The target is ribosomal protein uL24 from the Terrabacteria group, a component of the large ribosomal subunit.

Target sequence, possibly a single domain: MYIKKGDKVQVLSGKDRGKQGVVLRALPAENKVVVEGVSVVKKAVKPNAANQQGGIVSQEAPIDASNVNLVCPECGKVTRVGHEKDGKNKLRVCKKCGHKF

Starting nanobody: QVQLAESGGGLVQPGGSLRLSCSASGGTDGINYMGWYRQAPGKQRELVASITDFGGTTTNYADSVKGRFTISRDNVEKRVYLEMNNLKPEDTAVYYCNAQVLIDDYWGQGTQVTVSS

Folding the sequences together gives this model.
């Protein structure tokens, strides 16, 4: 899976098709990602140290990584990516503008 | 299929100002990116400014135009504007409106901007 935490992505299909968001968490073992504002569900949360009152919160459920495309950080377009090695690092190459990231 | 129409180009003296406008029609639902590109003779088309809906309104500018150009958008009328101030001869080019729907790009016909004394 080449999608990383902090990437901008666009959802390809389903009820959230066309929505864009930042990857909050990558789940490589499951080939899934959690994307801000995508697949939002309501969940009851018991009181804890960070939220002493508890209640109902909205949170993003994981979605299949194959259901998103990257948004290029340089040109801002939704794009497929190529791949290129830079020493030990693998870079993603924007197919719209050629930016390596 | 989105159709784009640019207007507002012309001849202006150095230090002058122009306001470009681009209207989108046809299948404009799902536009997630609009931008202005320019191409001078013998050069590659280059990004000037873009505007997206990510996290609210997000704008981006080429370094060569920062502080001089402003992109803005009217979502009701499906228009994007480029306000160009303190124009320089090196800004001379054909300016193209660009929109993206999902992953597909659409381009206008272009409008000529010439900065000359």
């Amino acid at each position: 899976m080449y999608i990383k935490k902090g990437d901008k992505v666009q959802v390809l299909s389903g009820k959230d098709r066309g929505k864009q968001g930042v990857v909050l968490r990558a789940l490589p073992a499951e080939n899934k990602v959690v994307v801000e504002g995508v697949s939002v569900v309501k969940k009851a949360v018991k009181p804890n140290a960070a939220n002493q009152q508890g209640g109902i919160v909205s949170q993003e459920a994981p979605i299949d990584a194959s259901n998103v495309n990257l948004v290029c950080p340089e040109c801002g377009k939704v794009t497929r990516v190529g791949h290129e090695k830079d020493g030990k690092n693998k870079l993603r190459v924007c197919k719209k503008c050629g930016h390596k990231f | 299929q989105v159709q784009l129409a640019e207007s507002g180009g012309g001849l202006v003296q150095p230090g002058g100002s122009l306001r470009l406008s681009c209207s989108a029609s046809g299948g404009t639902d799902g536009i997630n990116y609009m931008g202005w590109y320019r191409q001078a003779p013998g050069k590659q088309r280059e990004l000037v400014a873009s505007i997206t809906d990510f996290g609210g309104t997000t704008t981006n500018y080429a370094d060569s135009v920062k502080g001089r150009f402003t992109i803005s958008r009217d979502n009701v009328e499906k228009r994007v504007y480029l306000e160009m101030n303190n124009l320089k001869p090196e800004d001379t080019a054909v300016y193209y409106c660009n929109a993206q729907v999902l992953i597909d790009d659409y381009w206008g016909q272009g409008t000529q901007v010439t900065v000359s004394s």

The target's site spans strand residues, including K8, Q10, Q20 and G76 to T79, and loop residues, including L12, R17, R80 and K96. Numbering runs sequentially along each chain, without an antibody scheme. All structures and all judgments of binding are computed, not measured. Each candidate edits the binder and is compared with the incumbent, the best design so far.

Problem: What do F54D in CDR2 and I103D in CDR3 do?

Solution: They are expected to reduce affinity sharply, leaving no reliable pose. F54 had rested on the target's K8 and Q20 to V22, and I103 on V78 to R80. Short, charged aspartates probably replace that packing poorly.

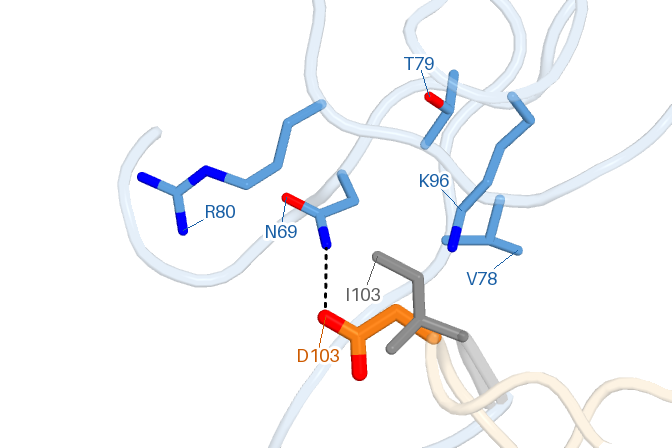
I103D near target V78, T79 and R80, with the old side chain gray, the new orange and target residues blue. Only one of the repeated predictions is pictured each time, with dashes for its possible hydrogen bonds; a bond that most other predictions lack is treated as absent in the text.

Problem: How does S50I in CDR2 fare with Q100N and D105E in CDR3?

Solution: Predicted binding is greatly reduced, and placement becomes uncertain. S50 only grazed the target, but Q100 hydrogen-bonded to target V78's backbone, and D105 formed salt bridges with K77 and K96. Both edits there keep the chemistry but change the reach, which may matter.

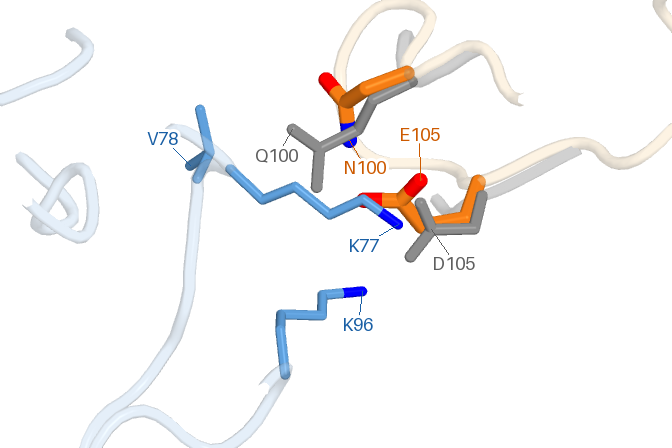
Q100N and D105E overlaid on the incumbent's pose, near target K77, V78 and K96.

Problem: What follows from Y33L in CDR1, T52S in CDR2 and L102T?

Solution: The modelled interaction gets weaker. Leucine keeps the packing on target G76 and K77 but cannot make tyrosine's hydrogen bond to C75's backbone. S52 loses a faint contact, and T102 leaves target R17. New hydrogen bonds from binder N32 and S50 apparently fail to compensate.

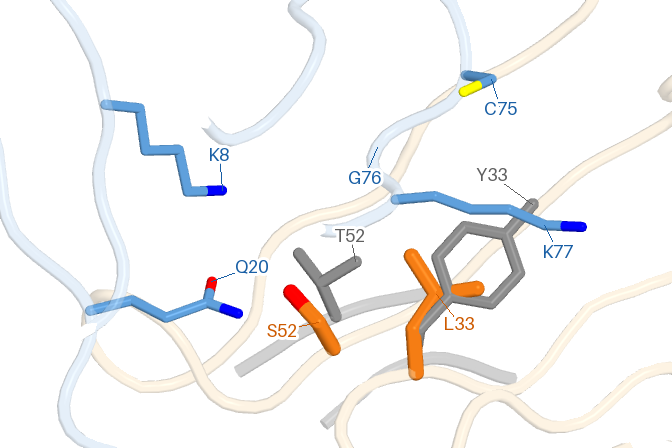
Y33L and T52S near target C75, G76 and K77.

Problem: What about T52R, L102F and I103L?

Solution: Together they are expected to enhance affinity, and this candidate becomes the incumbent. Where L102 met only target R17, F102 covers Q10, L12, R17 and G18. L103 keeps its predecessor's contacts and adds N69. R52 packs on G76, though near the like-charged K8. Broader packing plausibly helps, but no edit is isolated.

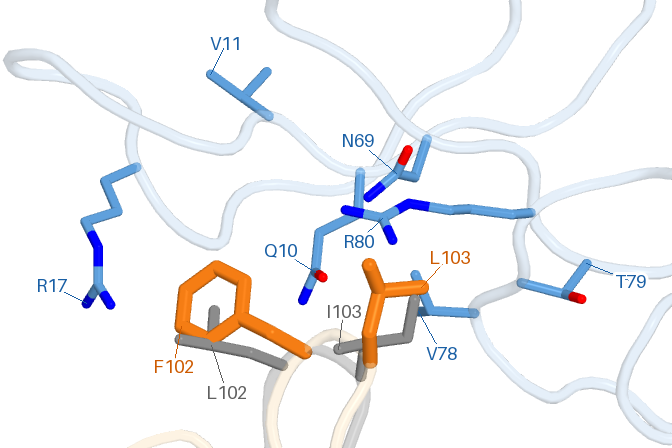
I103L and L102F near target Q10, R17, N69 and V78.

Problem: How does Y33L fare with D53I and T57G in CDR2?

Solution: The result is a large predicted loss. L33 retains target K77 but loses G76, D53's light touch on Q20 disappears, and position 57 has no stable contact either way. Binder F54 also leaves K8 and G21, suggesting that CDR2 shifts.

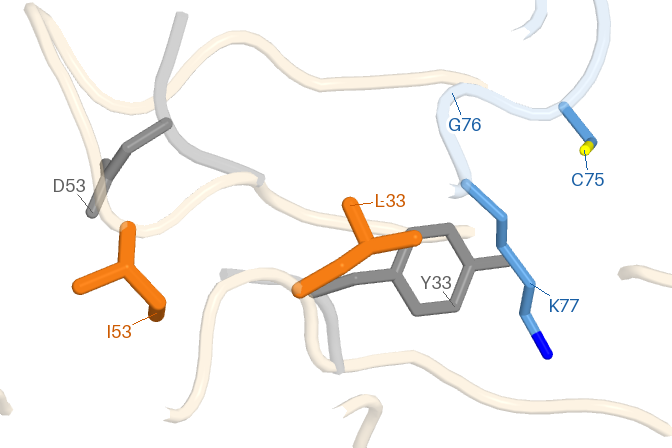
Y33L and D53I near target C75, G76 and K77.

Problem: What happens with F54E, F102Q and D105W?

Solution: This candidate is predicted to bind far more weakly, with no dependable pose. It removes two packed aromatic rings and the carboxylate paired with target K77 and K96; any of these could be costly.

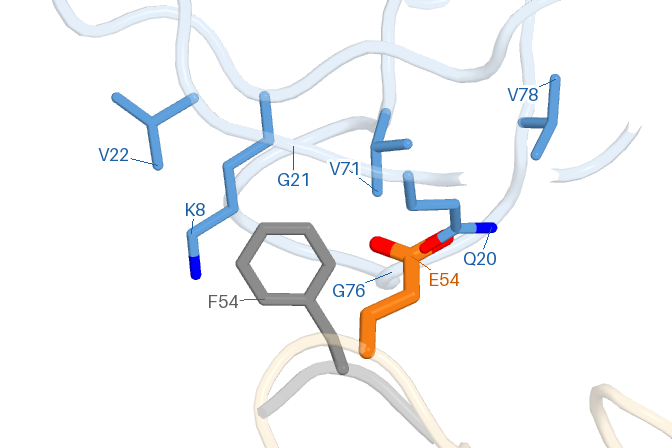
F54E overlaid on the incumbent's pose, near target K8, Q20 and V22.

Problem: What comes of N32H in CDR1 with N98Q and F102H in CDR3?

Solution: The modelled interaction gets much weaker, and the pose is unresolved. N32 had only light contacts, while N98 hydrogen-bonded to target K77. Glutamine may overreach there, and the more polar histidine may suit target L12 less than phenylalanine does.

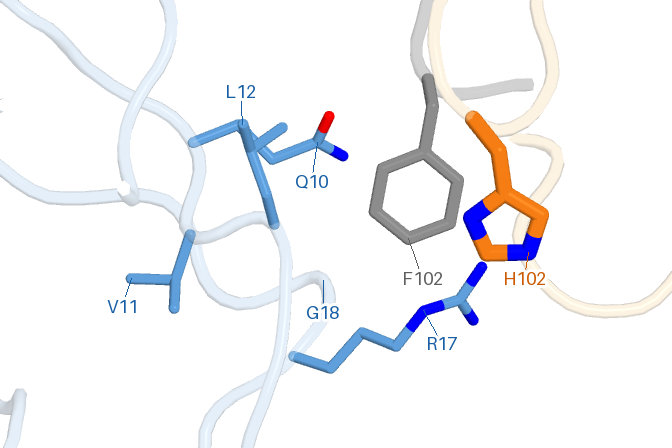
F102H overlaid on the incumbent's pose, near target Q10, L12 and R17.

Problem: What do Y33L and T57G do by themselves?

Solution: Predicted binding is again greatly reduced, so the earlier loss does not require D53I. L33 loses target G76, and F54 slips off G21 and V22. Position 57 still makes no lasting contact, so any effect there is probably indirect.

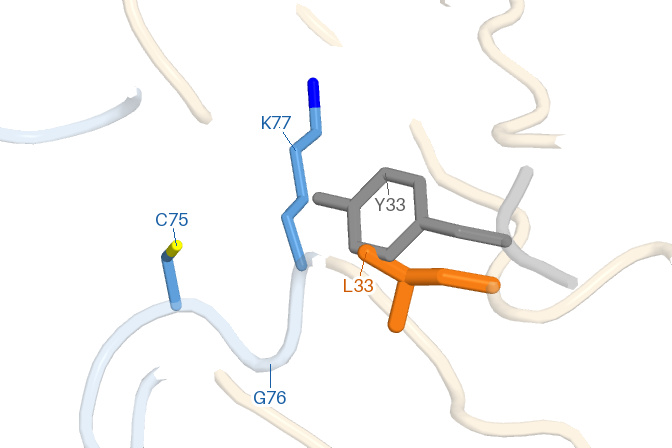
Y33L near target C75, G76 and K77.

Problem: How do N32W, R52S and Q100Y fare?

Solution: A steep predicted loss follows, without a trustworthy pose. Serine is much shorter than the arginine that reached target G76. Bulky rings at 32 and 100 may crowd V78, which both original residues touched.

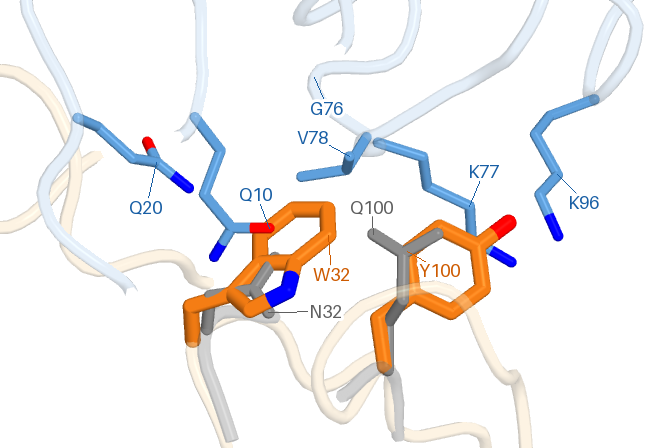
N32W and Q100Y overlaid on the incumbent's pose, near target Q10, K77 and V78.

Problem: What is the effect of F54E, N98S and L103A?

Solution: They are expected to reduce affinity greatly, and no clear pose emerges. Besides losing the ring at 54, the binder shortens its hydrogen-bond partner for target K77 and trims the leucine that lay against N69 and V78 to R80.

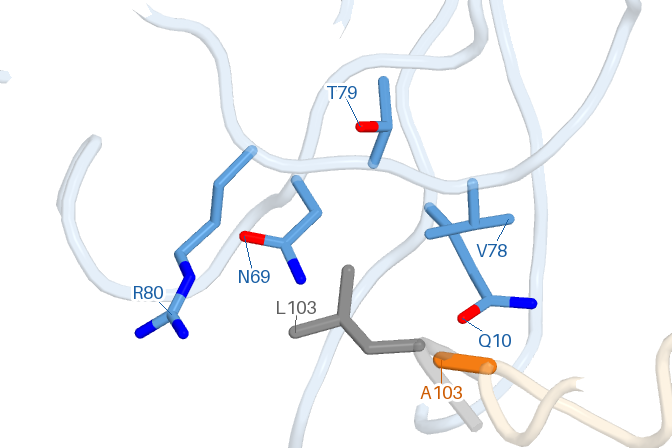
L103A near target N69, V78, T79 and R80.

Problem: What about F54H, Q100W and F102I?

Solution: Much weaker binding is predicted, with placement uncertain. Histidine keeps a ring and isoleucine stays hydrophobic, but neither reproduces phenylalanine's shape. Tryptophan may also disrupt the hydrogen bond Q100 made to target V78.

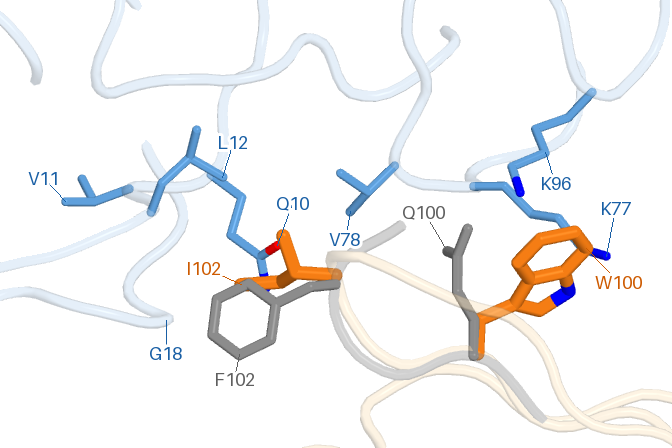
Q100W and F102I overlaid on the incumbent's pose, near target L12, K77 and V78.

Problem: What do Y33E and R52T do?

Solution: Predicted binding falls sharply, with no convincing pose. Both original residues packed on target G76, and both replacements are smaller. A negative charge where Y33 met K77 is evidently not enough in this pairing.

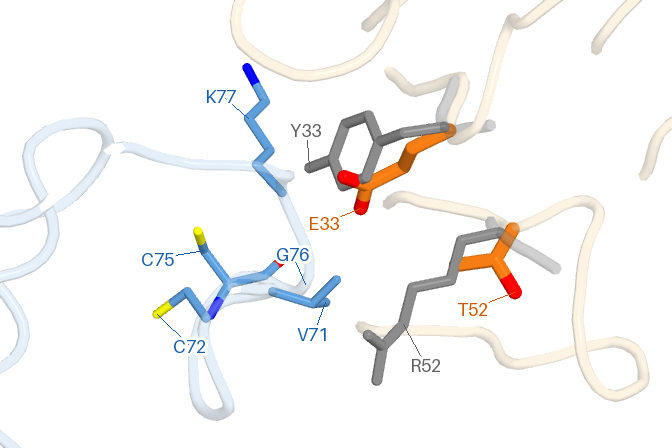
R52T and Y33E overlaid on the incumbent's pose, near target C75, G76 and K77.

Problem: How do I31L and Y33L, both in CDR1, fare?

Solution: The pair brings a predicted gain and is carried forward. Position 31 has no stable contact before or after, and L33 keeps only target K77. However, binder G30's backbone now hydrogen-bonds to Q10, and N32 to Q20 and G76's backbone. Since Y33L accompanied losses earlier, I31L may reposition the loop in a way that suits it.

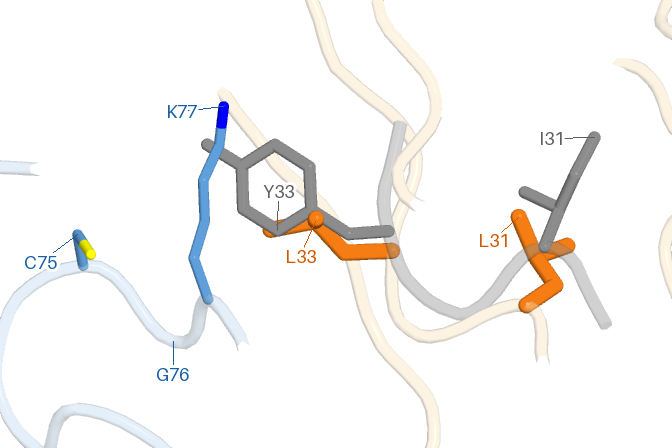
Y33L and I31L near target C75, G76 and K77.

Problem: What follows from D29I in CDR1 with F102Y?

Solution: The modelled interaction weakens greatly and has no reliable pose. D29 brushed target R17, so a helpful charge may be lost, while tyrosine adds a hydroxyl that the patch around L12 may not accommodate.

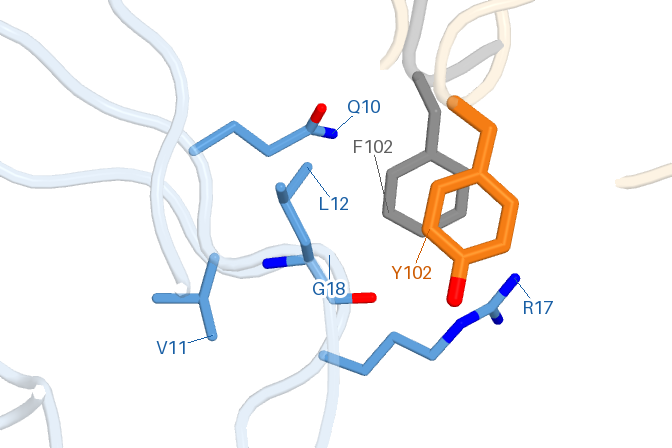
F102Y overlaid on the incumbent's pose, near target Q10, L12 and R17.

Problem: What happens with L33P, F102Y and D105K?

Solution: This candidate is predicted to bind far more weakly, its pose unresolved. Lysine would put a positive charge where D105 paired with target K77 and K96, and proline may distort CDR1. F102Y is again confounded by its companions.

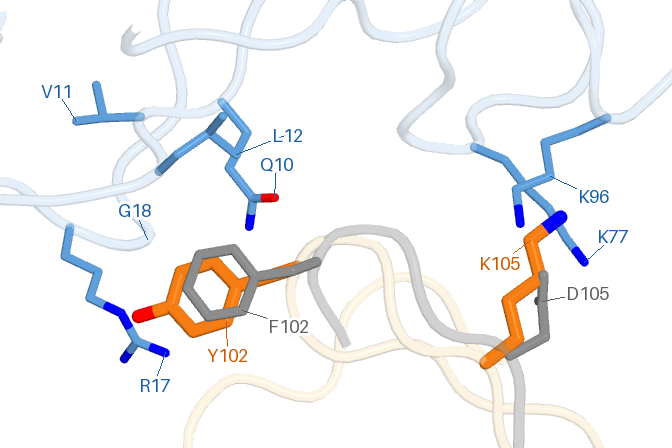
F102Y and D105K overlaid on the incumbent's pose, near target R17, K77 and K96.

Problem: What comes of G55D, T57G and T58K in CDR2?

Solution: Predicted binding is improved, and all three edits are kept. None of these positions had a stable contact. Now D55 forms a salt bridge with target K8, K58 grazes P73, and G57 remains uninvolved. F54 leaves K8 and G21, but the new charge pair plausibly outweighs that.

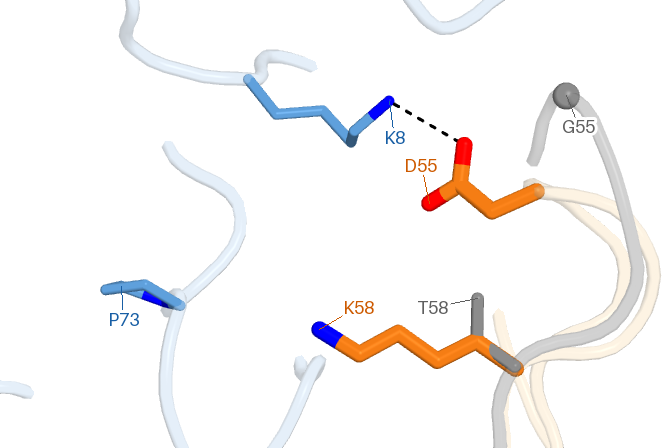
G55D and T58K near target K8 and P73.

This candidate is the overall best, with a confidently modelled interface and a large predicted gain over the start. It carries I31L, Y33L, T52R, G55D, T57G, T58K, L102F and I103L.

Final sequence: QVQLAESGGGLVQPGGSLRLSCSASGGTDGLNLMGWYRQAPGKQRELVASIRDFDGGKTNYADSVKGRFTISRDNVEKRVYLEMNNLKPEDTAVYYCNAQVFLDDYWGQGTQVTVSS

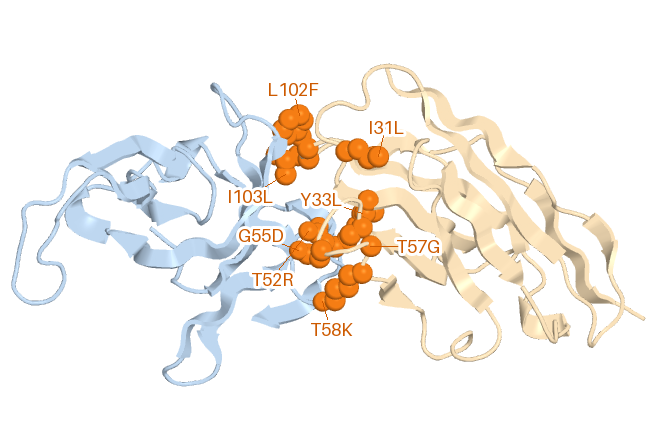
The final complex, with the target pale blue, the binder pale orange and changed side chains as orange spheres.

The predictions favor hydrophobic packing from CDR3: F102 across the target's Q10, L12, R17 and G18, and L103 against N69 and V78 to R80. They also favor aspartates facing target lysines, D105 at K77 and K96 and D55 at K8. The binder's Y37 and N98 hydrogen-bond to K77, Q100 to V78's backbone, and N32 and R52 to Q20 and G76's backbone, while F54 packs on Q20.

The predictions disfavor candidates that replace either phenylalanine, put a small or charged residue at 103, resize N98 or Q100, or give up D105, although those edits always came with others. Y33L and T57G each appear in both gains and losses, so they are best judged together with their neighbors.